An antibody Fv against a bacterial DNA-cytosine methyltransferase

The starting design is an antibody Fv whose heavy and light chains sit together over a helix and neighbouring loops of a bacterial DNA-cytosine methyltransferase. Every structure here is a prediction, and every binding outcome is inferred from those predictions rather than measured.

The target sequence, possibly one domain of the protein: MKVFDKARHLRQQSTDAEALLWQYLRNRRLSGHKFRRQYPIGEYITDFACIAAGVIVELDGNHHAESEQRAYDDVRTLFLQTAGFRILRFWNHDVLDNLNDTLKAIEQTLSSPSPARRERGLGGEGSSP

The starting design: VH: QVQLVQSGAEVKKPGASVKVSCKASGYNIRFFGTNWMRQAPGQGLEWMGWIGSNDDNQTYADKFQGRVTFTLDTSISTAYMELSRLRSDDTAVYYCARIGDGRPALAYWGQGTLVTVSS VL: DVVMTQSPLSLPVTLGQPASISCRSSQSLQTDSGVNVLHWYLQKPGQSPQLLIYLASNRFSGVPDRFSGSGSGTDFTLKISRVEAEDVGVYYCMQFTPDTFTFGQGTKLEIK

A model of the two together, with the target as the first chain:
Amino acid sequence: MKVFDKARHLRQQSTDAEALLWQYLRNRRLSGHKFRRQYPIGEYITDFACIAAGVIVELDGNHHAESEQRAYDDVRTLFLQTAGFRILRFWNHDVLDNLNDTLKAIEQTLSSPSPARRERGLGGEGSSP
Amino acid sequence: QVQLVQSGAEVKKPGASVKVSCKASGYNIRFFGTNWMRQAPGQGLEWMGWIGSNDDNQTYADKFQGRVTFTLDTSISTAYMELSRLRSDDTAVYYCARIGDGRPALAYWGQGTLVTVSS
Amino acid sequence: DVVMTQSPLSLPVTLGQPASISCRSSQSLQTDSGVNVLHWYLQKPGQSPQLLIYLASNRFSGVPDRFSGSGSGTDFTLKISRVEAEDVGVYYCMQFTPDTFTFGQGTKLEIK
């Protein structure tokens, strides 16, 4: 199965939590940031991605916390982090019950600069857009 | 097919700067961070840092803080590493590399760029 | 700061014989779920490094099955069941923790 065919299929499916969060992320509604839903990065399909900010948002159900899938999730997380993305994870019930806190956490991550270790003058010669 | 093609060898004097390019093909450079390594003659590999999906997402190894800058030009799919205030012990082959498509391991490497720093 | 120590640093081997390379880290490379974040590379003379084994035991695409990796936590081993002339080069283990990569010192494999 091609990655894009799988992404299209999964993008048409949504849980109540995914549908709710998407209403606040779509159309640049969260501080002007462009999010994509069910978006492939490498061989993985992410729940929500803001490529320009390097941020991924993942929604988890309680049944996905079982130990047999934790190794898969660790490799996936390591891959996405090593590819250059920061990952925020929320339980589905927290999105449904604590939406404003969820949105605030996402916005705070989007507003935060990259780690301090790279703090240098951003106006350096030939900075890319 | 993923390829990383680096700029050619350079000879520099102490105190100068060098900028090595790494042109990526077969993938979108915004989705995979570019890692930089070097290898002095007869020595092992040393990680210098990486740049992620944009210029704001960078990490530098402590040894190179303040002397190295990573940048991207996504319009030409090219990553750059600039090392300033060169010393003779900066003579090395410099490599760019990218992780595999679902594995957090450096799978795709450029051919290397020899930088020689001598009077 | 993770320190990676390889042993031996020089490994002369008779053609057709097995070889074994050890890598020890100063701290555990195993995640809470049991994933060991350690990789092995071969740098053949005059070439860029190439990935052999990822996540301790998985052969990368195109790597012959005479190469195998094992170990967990702090102690890891790369084995070559029968050394061939094309296996000559320097072998590196590598780990990454969030934000950094660290290579071992390298093990130079030669045919004696």
């Amino acid at each position: 199965m091609k990655v894009f065919d799988k992404a299209r299929h999964l993008r048409q499916q949504s849980t109540d939590a995914e549908a709710l969060l998407w209403q606040y992320l779509r159309n640049r509604r969260l501080s002007g940031h462009k999010f994509r839903r069910q978006y492939p990065i490498g061989e993985y399909i992410t729940d929500f991605a803001c490529i320009a900010a390097g941020v991924i948002v993942e929604l988890d159900g309680n049944h996905h916390a079982e130990s047999e899938q934790r190794a898969y999730d660790d490799v996936r997380t390591l891959f996405l982090q090593t590819a250059g993305f920061r990952i925020l994870r929320f339980w589905n019930h927290d999105v449904l019950d604590n939406l404003n806190d969820t949105l605030k956490a996402i916005e705070q991550t989007l507003s935060s600069p990259s780690p301090a270790r790279r703090e240098r003058g951003l106006g350096g010669e030939g900075s890319s857009p | 097919q993923v390829q990383l093609v680096q700029s050619g060898a350079e000879v520099k004097k102490p105190g100068a700067s060098v900028k090595v390019s790494c042109k990526a093909s077969g993938y979108n450079i915004r989705f995979f961070g570019t890692n930089w390594m070097r290898q002095a003659p007869g020595q092992g590999l040393e990680w210098m840092g990486w740049i992620g999906s944009n210029d704001d997402n960078q990490t530098y190894a402590d040894k190179f803080q303040g002397r190295v800058t990573f940048t991207l030009d996504t319009s030409i799919s090219t990553a750059y590493m600039e090392l300033s205030r060169l010393r003779s012990d900066d003579t090395a082959v410099y490599y760019c590399a990218r992780i595999g498509d679902g594995r957090p391991a450096l799978a795709y490497w450029g051919q290397g760029t020899l930088v020689t720093v001598s009077s | 700061d993770v320190v990676m120590t390889q042993s031996p640093l020089s490994l002369p081997v008779t053609l057709g014989q097995p070889a074994s390379i050890s890598c020890r880290s100063s701290q555990s490379l195993q995640t809470d779920s049991g994933v060991n974040v350690l990789h092995w590379y071969l740098q053949k003379p005059g070439q860029s490094p190439q990935l052999l084994i990822y996540l301790a035991s998985n052969r990368f695409s195109g790597v012959p099955d005479r190469f195998s990796g094992s170990g967990s936590g702090t102690d890891f081993t790369l084995k070559i069941s029968r050394v061939e002339a094309e296996d000559v080069g320097v072998y590196y283990c590598m780990q990454f923790t969030p934000d950094t990569f660290t290579f071992g010192q390298g093990t130079k494999l030669e045919i004696k």

Numbering runs sequentially along each chain and follows no antibody scheme. Binder residues are marked heavy or light.

The light chain covers target Arg70 to Leu78, with light Thr31 and Ser33 hydrogen bonding to target Asp74. Further along that helix, heavy Phe32, Ile99 and Pro104 between them cover target Leu78, Phe79, Thr82 and Ala83. CDR-H2 lies by target Ala52 and Gly84, while CDR-H3 also reaches target Glu43 and Tyr44. Each round alters the template, meaning the best design so far, and is compared with it.

Round 1 makes heavy p.Gln58Asp in CDR-H2, where the glutamine only grazes target Ser114. The variant is predicted to bind about as tightly as the template, which stays. The aspartate finds no lasting contact, so the position seems to contribute little.

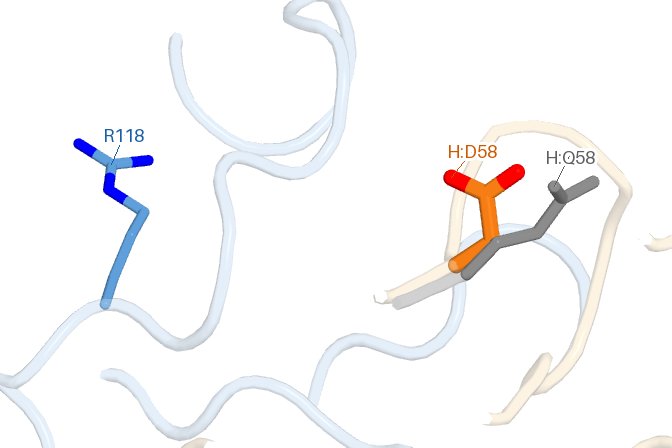
Heavy p.Gln58Asp near target Arg118, with the old side chain gray, the new one orange and target residues blue. In every panel, a dashed line is a polar contact in that particular model; only those that persist from model to model count as bonds in the text.

Round 2 tries its neighbour, heavy p.Asn57Ser. The asparagine hydrogen bonds to the backbone of target Gly84. Predicted binding is essentially unchanged, and the substitution is dropped. The shorter serine has no stable partner, which suggests that this hydrogen bond is dispensable.

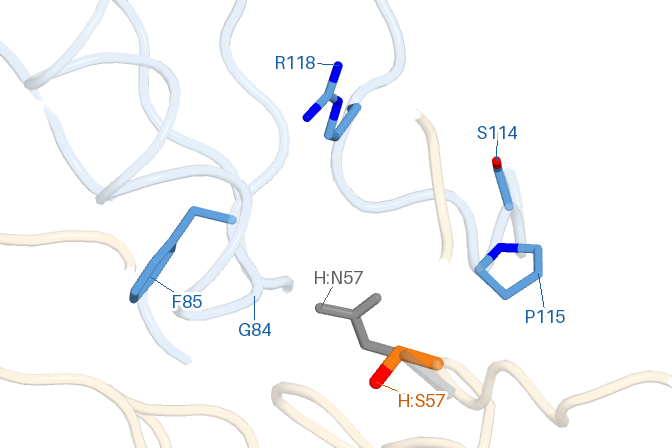
Heavy p.Asn57Ser with target Gly84, Phe85, Ser114, Pro115 and Arg118.

Round 3, heavy p.Gln58Ile, replaces the glutamine that brushes target Ser114 with a branched hydrophobic residue. It is predicted to bind much as before, so the template stands. Isoleucine skims the same serine, probably burying too little surface to matter.

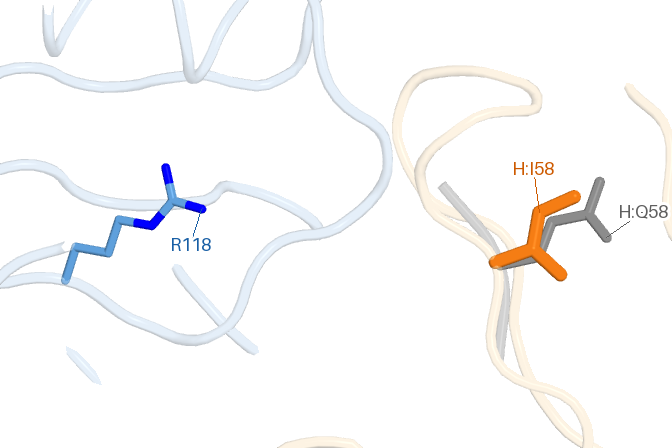
Heavy p.Gln58Ile with target Arg118.

Round 4 moves to CDR-H3 with heavy p.Gly100Tyr, at a glycine in marginal contact with target Phe79. Predicted binding holds level and the glycine remains. Despite its size, tyrosine makes only the same faint contact, and the backbone hydrogen bond between heavy Asp101 and target Glu43 disappears. The ring apparently finds no surface to cover.

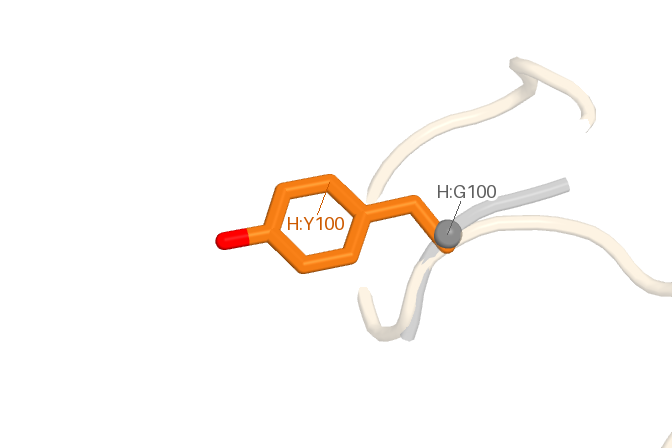
Heavy p.Gly100Tyr, with no target residue near enough to draw.

Round 5 introduces heavy p.Ser53Gln in CDR-H2, where serine lightly touches target Ile51, Gly54 and Gly84. This design is predicted to bind more tightly and becomes the template. The glutamine lies against target Gly54, Gly84 and Phe85 and hydrogen bonds to the backbone of target Ala83. Elsewhere, heavy Arg30 gains contact with target Ala52, and light Asp99 with target Arg117. The longer side chain probably fills space that serine left open while bringing its amide to a backbone partner.

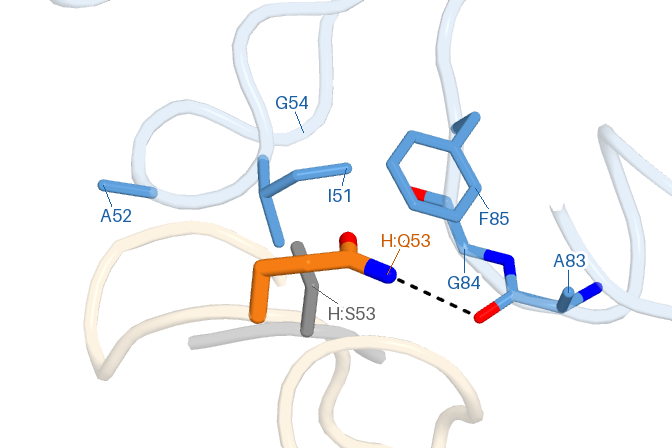
Heavy p.Ser53Gln among target Ile51, Ala52, Gly54, Ala83, Gly84 and Phe85.

Round 6 makes heavy p.Gly33Ala in CDR-H1. The glycine shares a backbone-to-backbone hydrogen bond with target Ala83. The variant is predicted to bind more tightly, and the alanine joins heavy Gln53 in the template. The hydrogen bond persists, while light Asp99 loses target Arg117, so these contact changes do not explain the gain. Alanine is less flexible than glycine and may steady the bonded conformation, or its methyl group may fill a small gap.

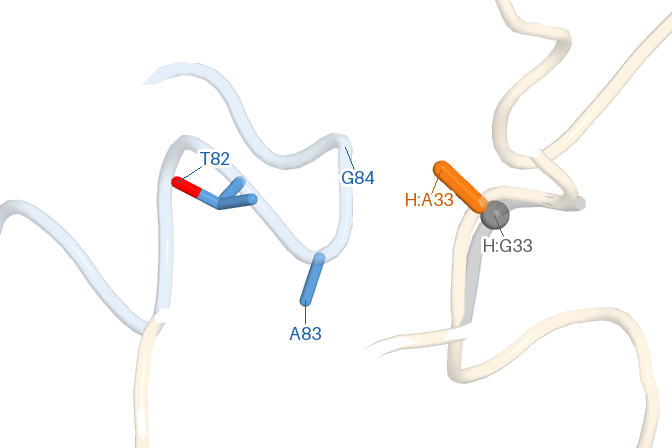
Heavy p.Gly33Ala beside target Thr82, Ala83 and Gly84.

Round 7 applies heavy p.Asn57Ser to this newer template, in which the asparagine still bonds to the backbone of target Gly84. Binding is predicted to be about the same, and asparagine is retained. Serine just reaches target Ser114, and light Asp99 regains target Arg117. On two backgrounds, then, the lost bond appears to cost little.

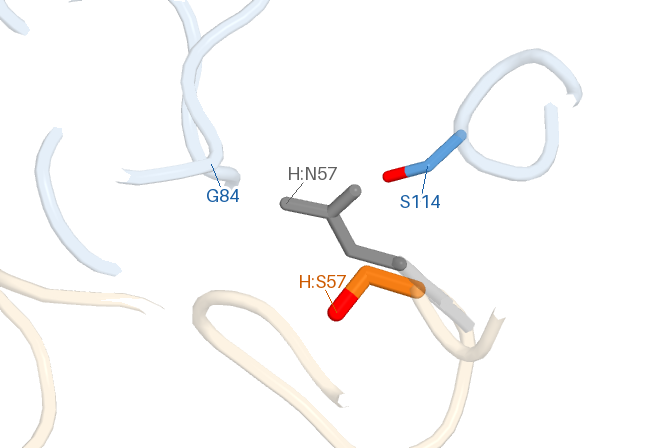
Heavy p.Asn57Ser with target Gly84 and Ser114.

Round 8 combines light p.Ser33Asn + p.Asp99Asn. The CDR-L1 serine rests against target Arg70 and Ala71 and hydrogen bonds to target Asp74, whereas the CDR-L3 aspartate has no consistent contact in this template. The pair is predicted to bind about equally well and is not kept. Light Asn33 touches and hydrogen bonds to both target Arg70 and Asp74, also bonding to the latter through its backbone, and light Asn99 stays unengaged. The extra polar bonds may only repay the cost of displacing water.

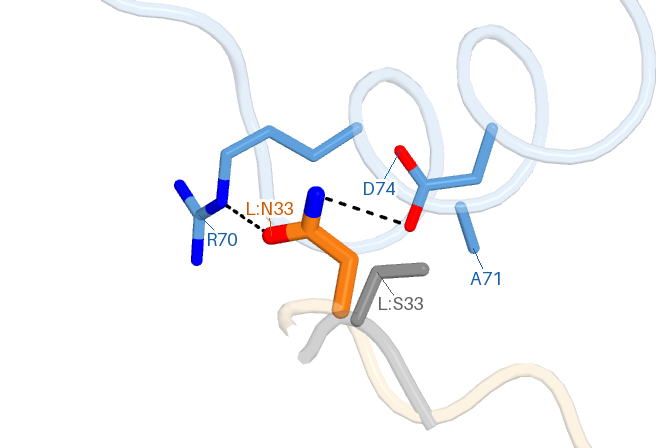
Light p.Ser33Asn with target Arg70, Ala71 and Asp74.

Round 9 tests heavy p.Phe31Gln, removing a CDR-H1 ring that leans on target Tyr39 and Ile51. No real change in binding is predicted, and the template keeps phenylalanine. Glutamine hydrogen bonds to target Tyr39, which plausibly offsets the lost hydrophobic contact.

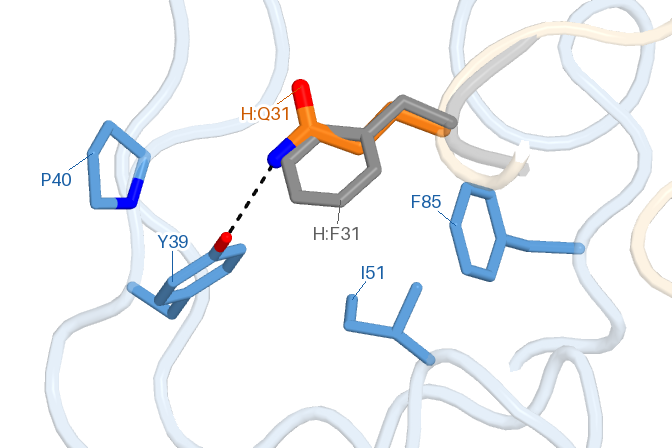
Heavy p.Phe31Gln with target Tyr39, Pro40, Ile51 and Phe85.

Round 10 makes heavy p.Pro104Phe in CDR-H3, where proline sits against target Leu78. The result is predicted to bind far more weakly and is discarded. Yet phenylalanine touches more of the helix, namely target Val75, Leu78, Phe79 and Thr82, and light Phe96 also picks up target Thr82. The contacts alone do not explain the loss. A likely reading is that the ring is too bulky for this central spot and disturbs the fit around it.

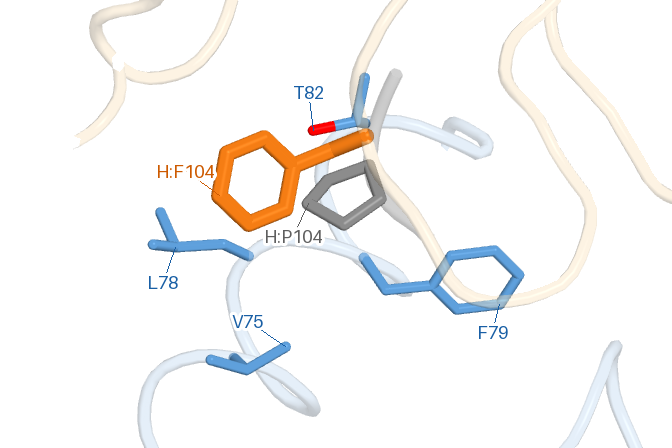
Heavy p.Pro104Phe against target Val75, Leu78, Phe79 and Thr82.

Round 11 revisits heavy p.Gly100Tyr, with the glycine still at the fringe of target Phe79. The variant is predicted to bind on a par with the template and is set aside. Tyrosine hardly engages that phenylalanine, and heavy Asp101 again loses its backbone bond to target Glu43. Meanwhile heavy Arg103 gains a hydrogen bond to target Tyr44, and heavy Pro104 and light Phe96 reach target Thr82. These shifts may cancel out.

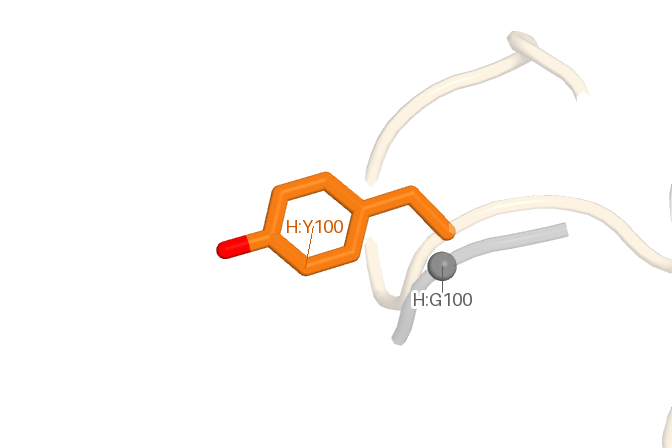
Heavy p.Gly100Tyr, shown without target residues because none lies close enough.

Round 12 turns to CDR-L2 with light p.Leu55Phe, at a leucine touching target Val75. Predicted binding scarcely moves, so leucine stays. The ring meets the same valine, heavy Pro104 adds target Phe79 and Thr82, and light Phe96 adds target Thr82. Either hydrophobic side chain seems able to cover the valine.

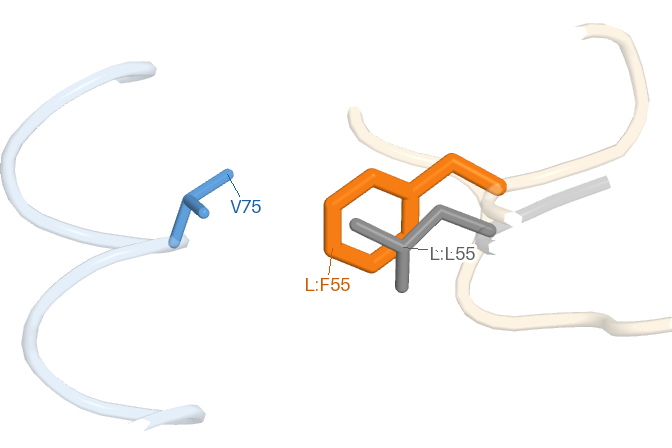
Light p.Leu55Phe beside target Val75.

Round 13 tries heavy p.Gln58Trp, where the glutamine now grazes target Ala116. This variant is predicted to bind about as tightly as the template and is left behind. Tryptophan makes fuller contact with that alanine. With acidic, aliphatic and aromatic replacements all tolerated, the position looks peripheral.

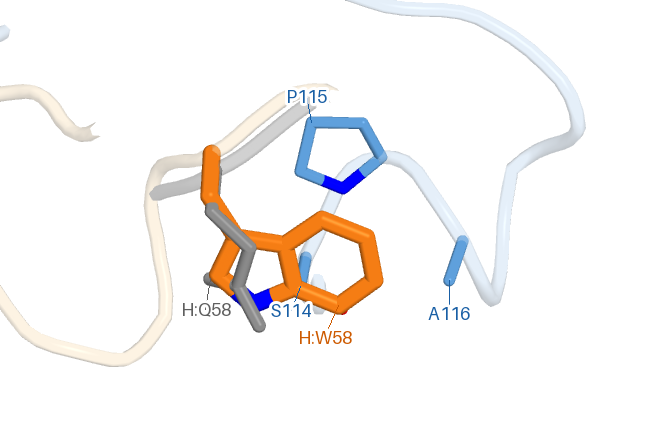
Heavy p.Gln58Trp with target Ser114, Pro115 and Ala116.

Round 14 makes heavy p.Pro104Ala, again replacing the proline on target Leu78. The prediction is for similar binding, and proline is retained. Alanine contacts target Leu78 and Thr82, while heavy Arg103 gains a hydrogen bond to target Tyr44 and contact with target Val75. Proline's rigid ring thus seems unnecessary, which points to bulk as the trouble with phenylalanine.

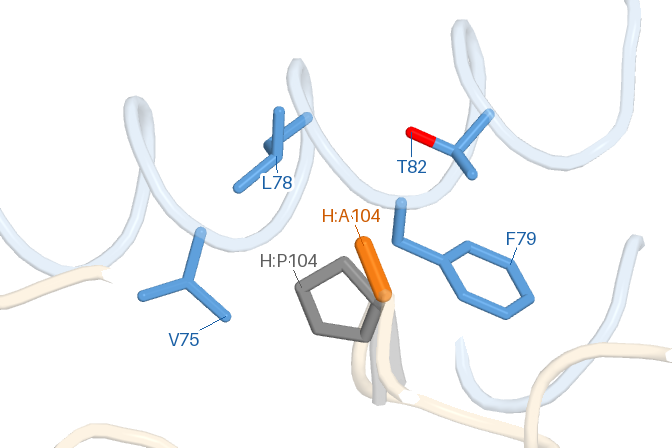
Heavy p.Pro104Ala against target Val75, Leu78, Phe79 and Thr82.

Round 15 pairs heavy p.Arg103Phe + light p.Phe101Ser. The CDR-H3 arginine forms a salt bridge with target Glu43, and the CDR-L3 phenylalanine rests on target Thr82. The design is predicted to bind more tightly, and both substitutions enter the template. Heavy Phe103 only brushes target Phe79, and light Ser101 has no persistent target contact. However, heavy Pro104 and light Phe96 now meet target Thr82, and light Pro98 meets target Gln81. The loops may settle better around the helix, although similar contacts with target Thr82 arose earlier without benefit. Neither substitution is tested alone, so neither can take the credit.

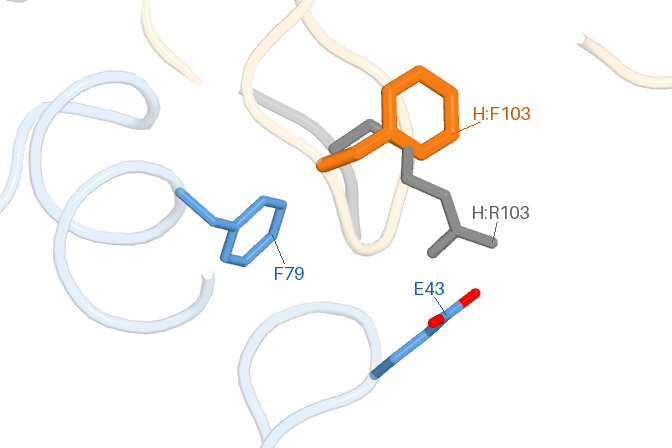
Heavy p.Arg103Phe with target Glu43 and Phe79.

Round 16 tests light p.Ser33Phe, at the serine that touches target Arg70 and Ala71 and bonds to target Asp74. Predicted binding is much the same, leaving the template as it is. Phenylalanine lies along target Arg70 and Asp74, and its backbone hydrogen bonds to the aspartate. The site is probably open enough to accept very different side chains.

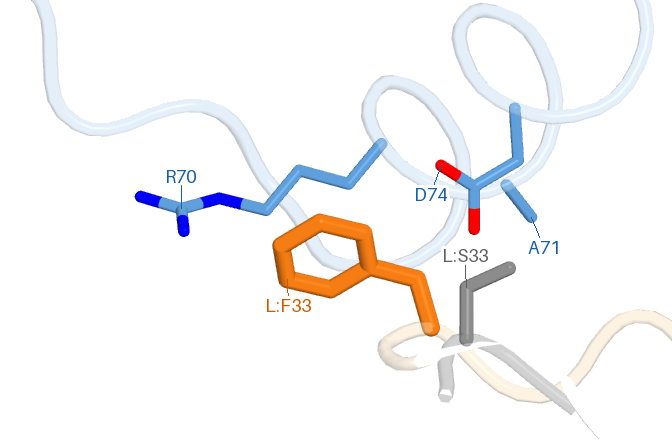
Light p.Ser33Phe with target Arg70, Ala71 and Asp74.

Round 17 combines heavy p.Asp56Ser + p.Gly102Ala. The CDR-H2 aspartate bonds backbone to backbone with target Ser114, and the backbone of the CDR-H3 glycine bonds to target Tyr44. The variant is predicted to bind with about equal strength and is not adopted. Heavy Ser56 merely skims target Pro113 and Ser114, while heavy Ala102 keeps its backbone bond and adds contact with target Glu43 and Tyr44. A loss may balance a gain, or both changes may be neutral.

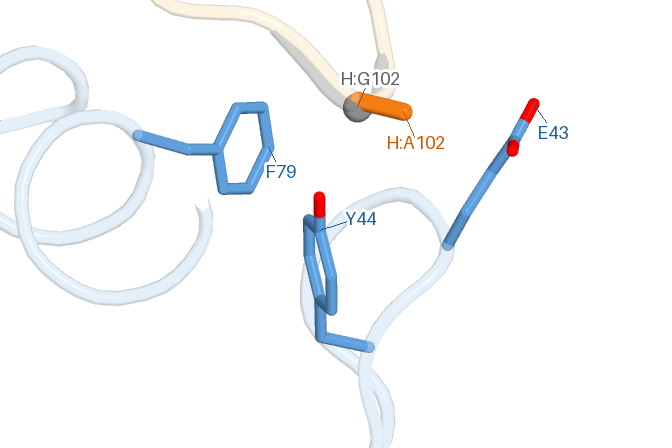
Heavy p.Gly102Ala with target Glu43, Tyr44 and Phe79.

The best design overall is the template from round 15, carrying heavy p.Gly33Ala + heavy p.Ser53Gln + heavy p.Arg103Phe + light p.Phe101Ser. It is predicted to bind far more tightly than the starting design, and its interface is modelled with confidence.

Its sequence: VH: QVQLVQSGAEVKKPGASVKVSCKASGYNIRFFATNWMRQAPGQGLEWMGWIGQNDDNQTYADKFQGRVTFTLDTSISTAYMELSRLRSDDTAVYYCARIGDGFPALAYWGQGTLVTVSS VL: DVVMTQSPLSLPVTLGQPASISCRSSQSLQTDSGVNVLHWYLQKPGQSPQLLIYLASNRFSGVPDRFSGSGSGTDFTLKISRVEAEDVGVYYCMQFTPDTSTFGQGTKLEIK

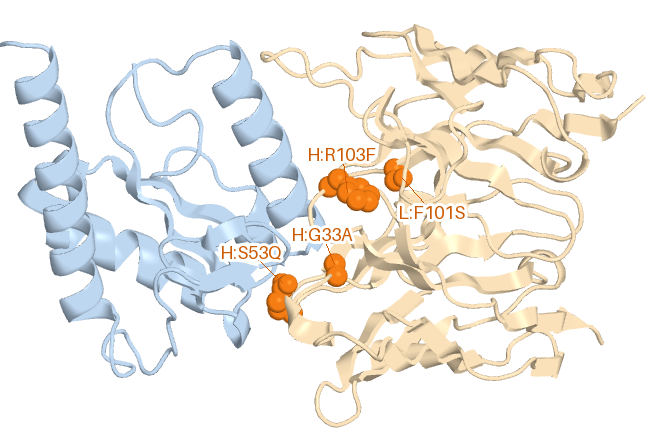
The whole final complex, with the target pale blue, the binder pale orange and the side chains that differ from the start as orange spheres.

The predictions favor a binder that covers the target helix from Val75 to Ala83 with hydrophobic side chains, here heavy Phe32, Ile99 and Pro104 and light Val35, Val37, Leu55, Phe96 and Pro98. Most of these are never varied, so their role is read from the model. At the helix end, around target Ala83 and Gly84, the single substitutions give the clearest guidance: alanine over glycine at heavy 33, and at heavy 53 a glutamine long enough to fill space and bond to the target backbone. Phenylalanine at heavy 103 and serine at light 101 are favored as a pair.

Polar contacts ring this core, including light Thr31 and Ser33 with target Asp74, the CDR-H3 backbone with target Glu43 and Tyr44, and a salt bridge from light Asp99 to target Arg118. The predictions tolerate the substitutions tried at heavy 31, 57, 58 and 100 and light 33 and 55, but do not reward them, even when contacts increase. What they argue against is a bulky ring at heavy 104, where a compact proline or alanine suits the surface around target Leu78 and Thr82.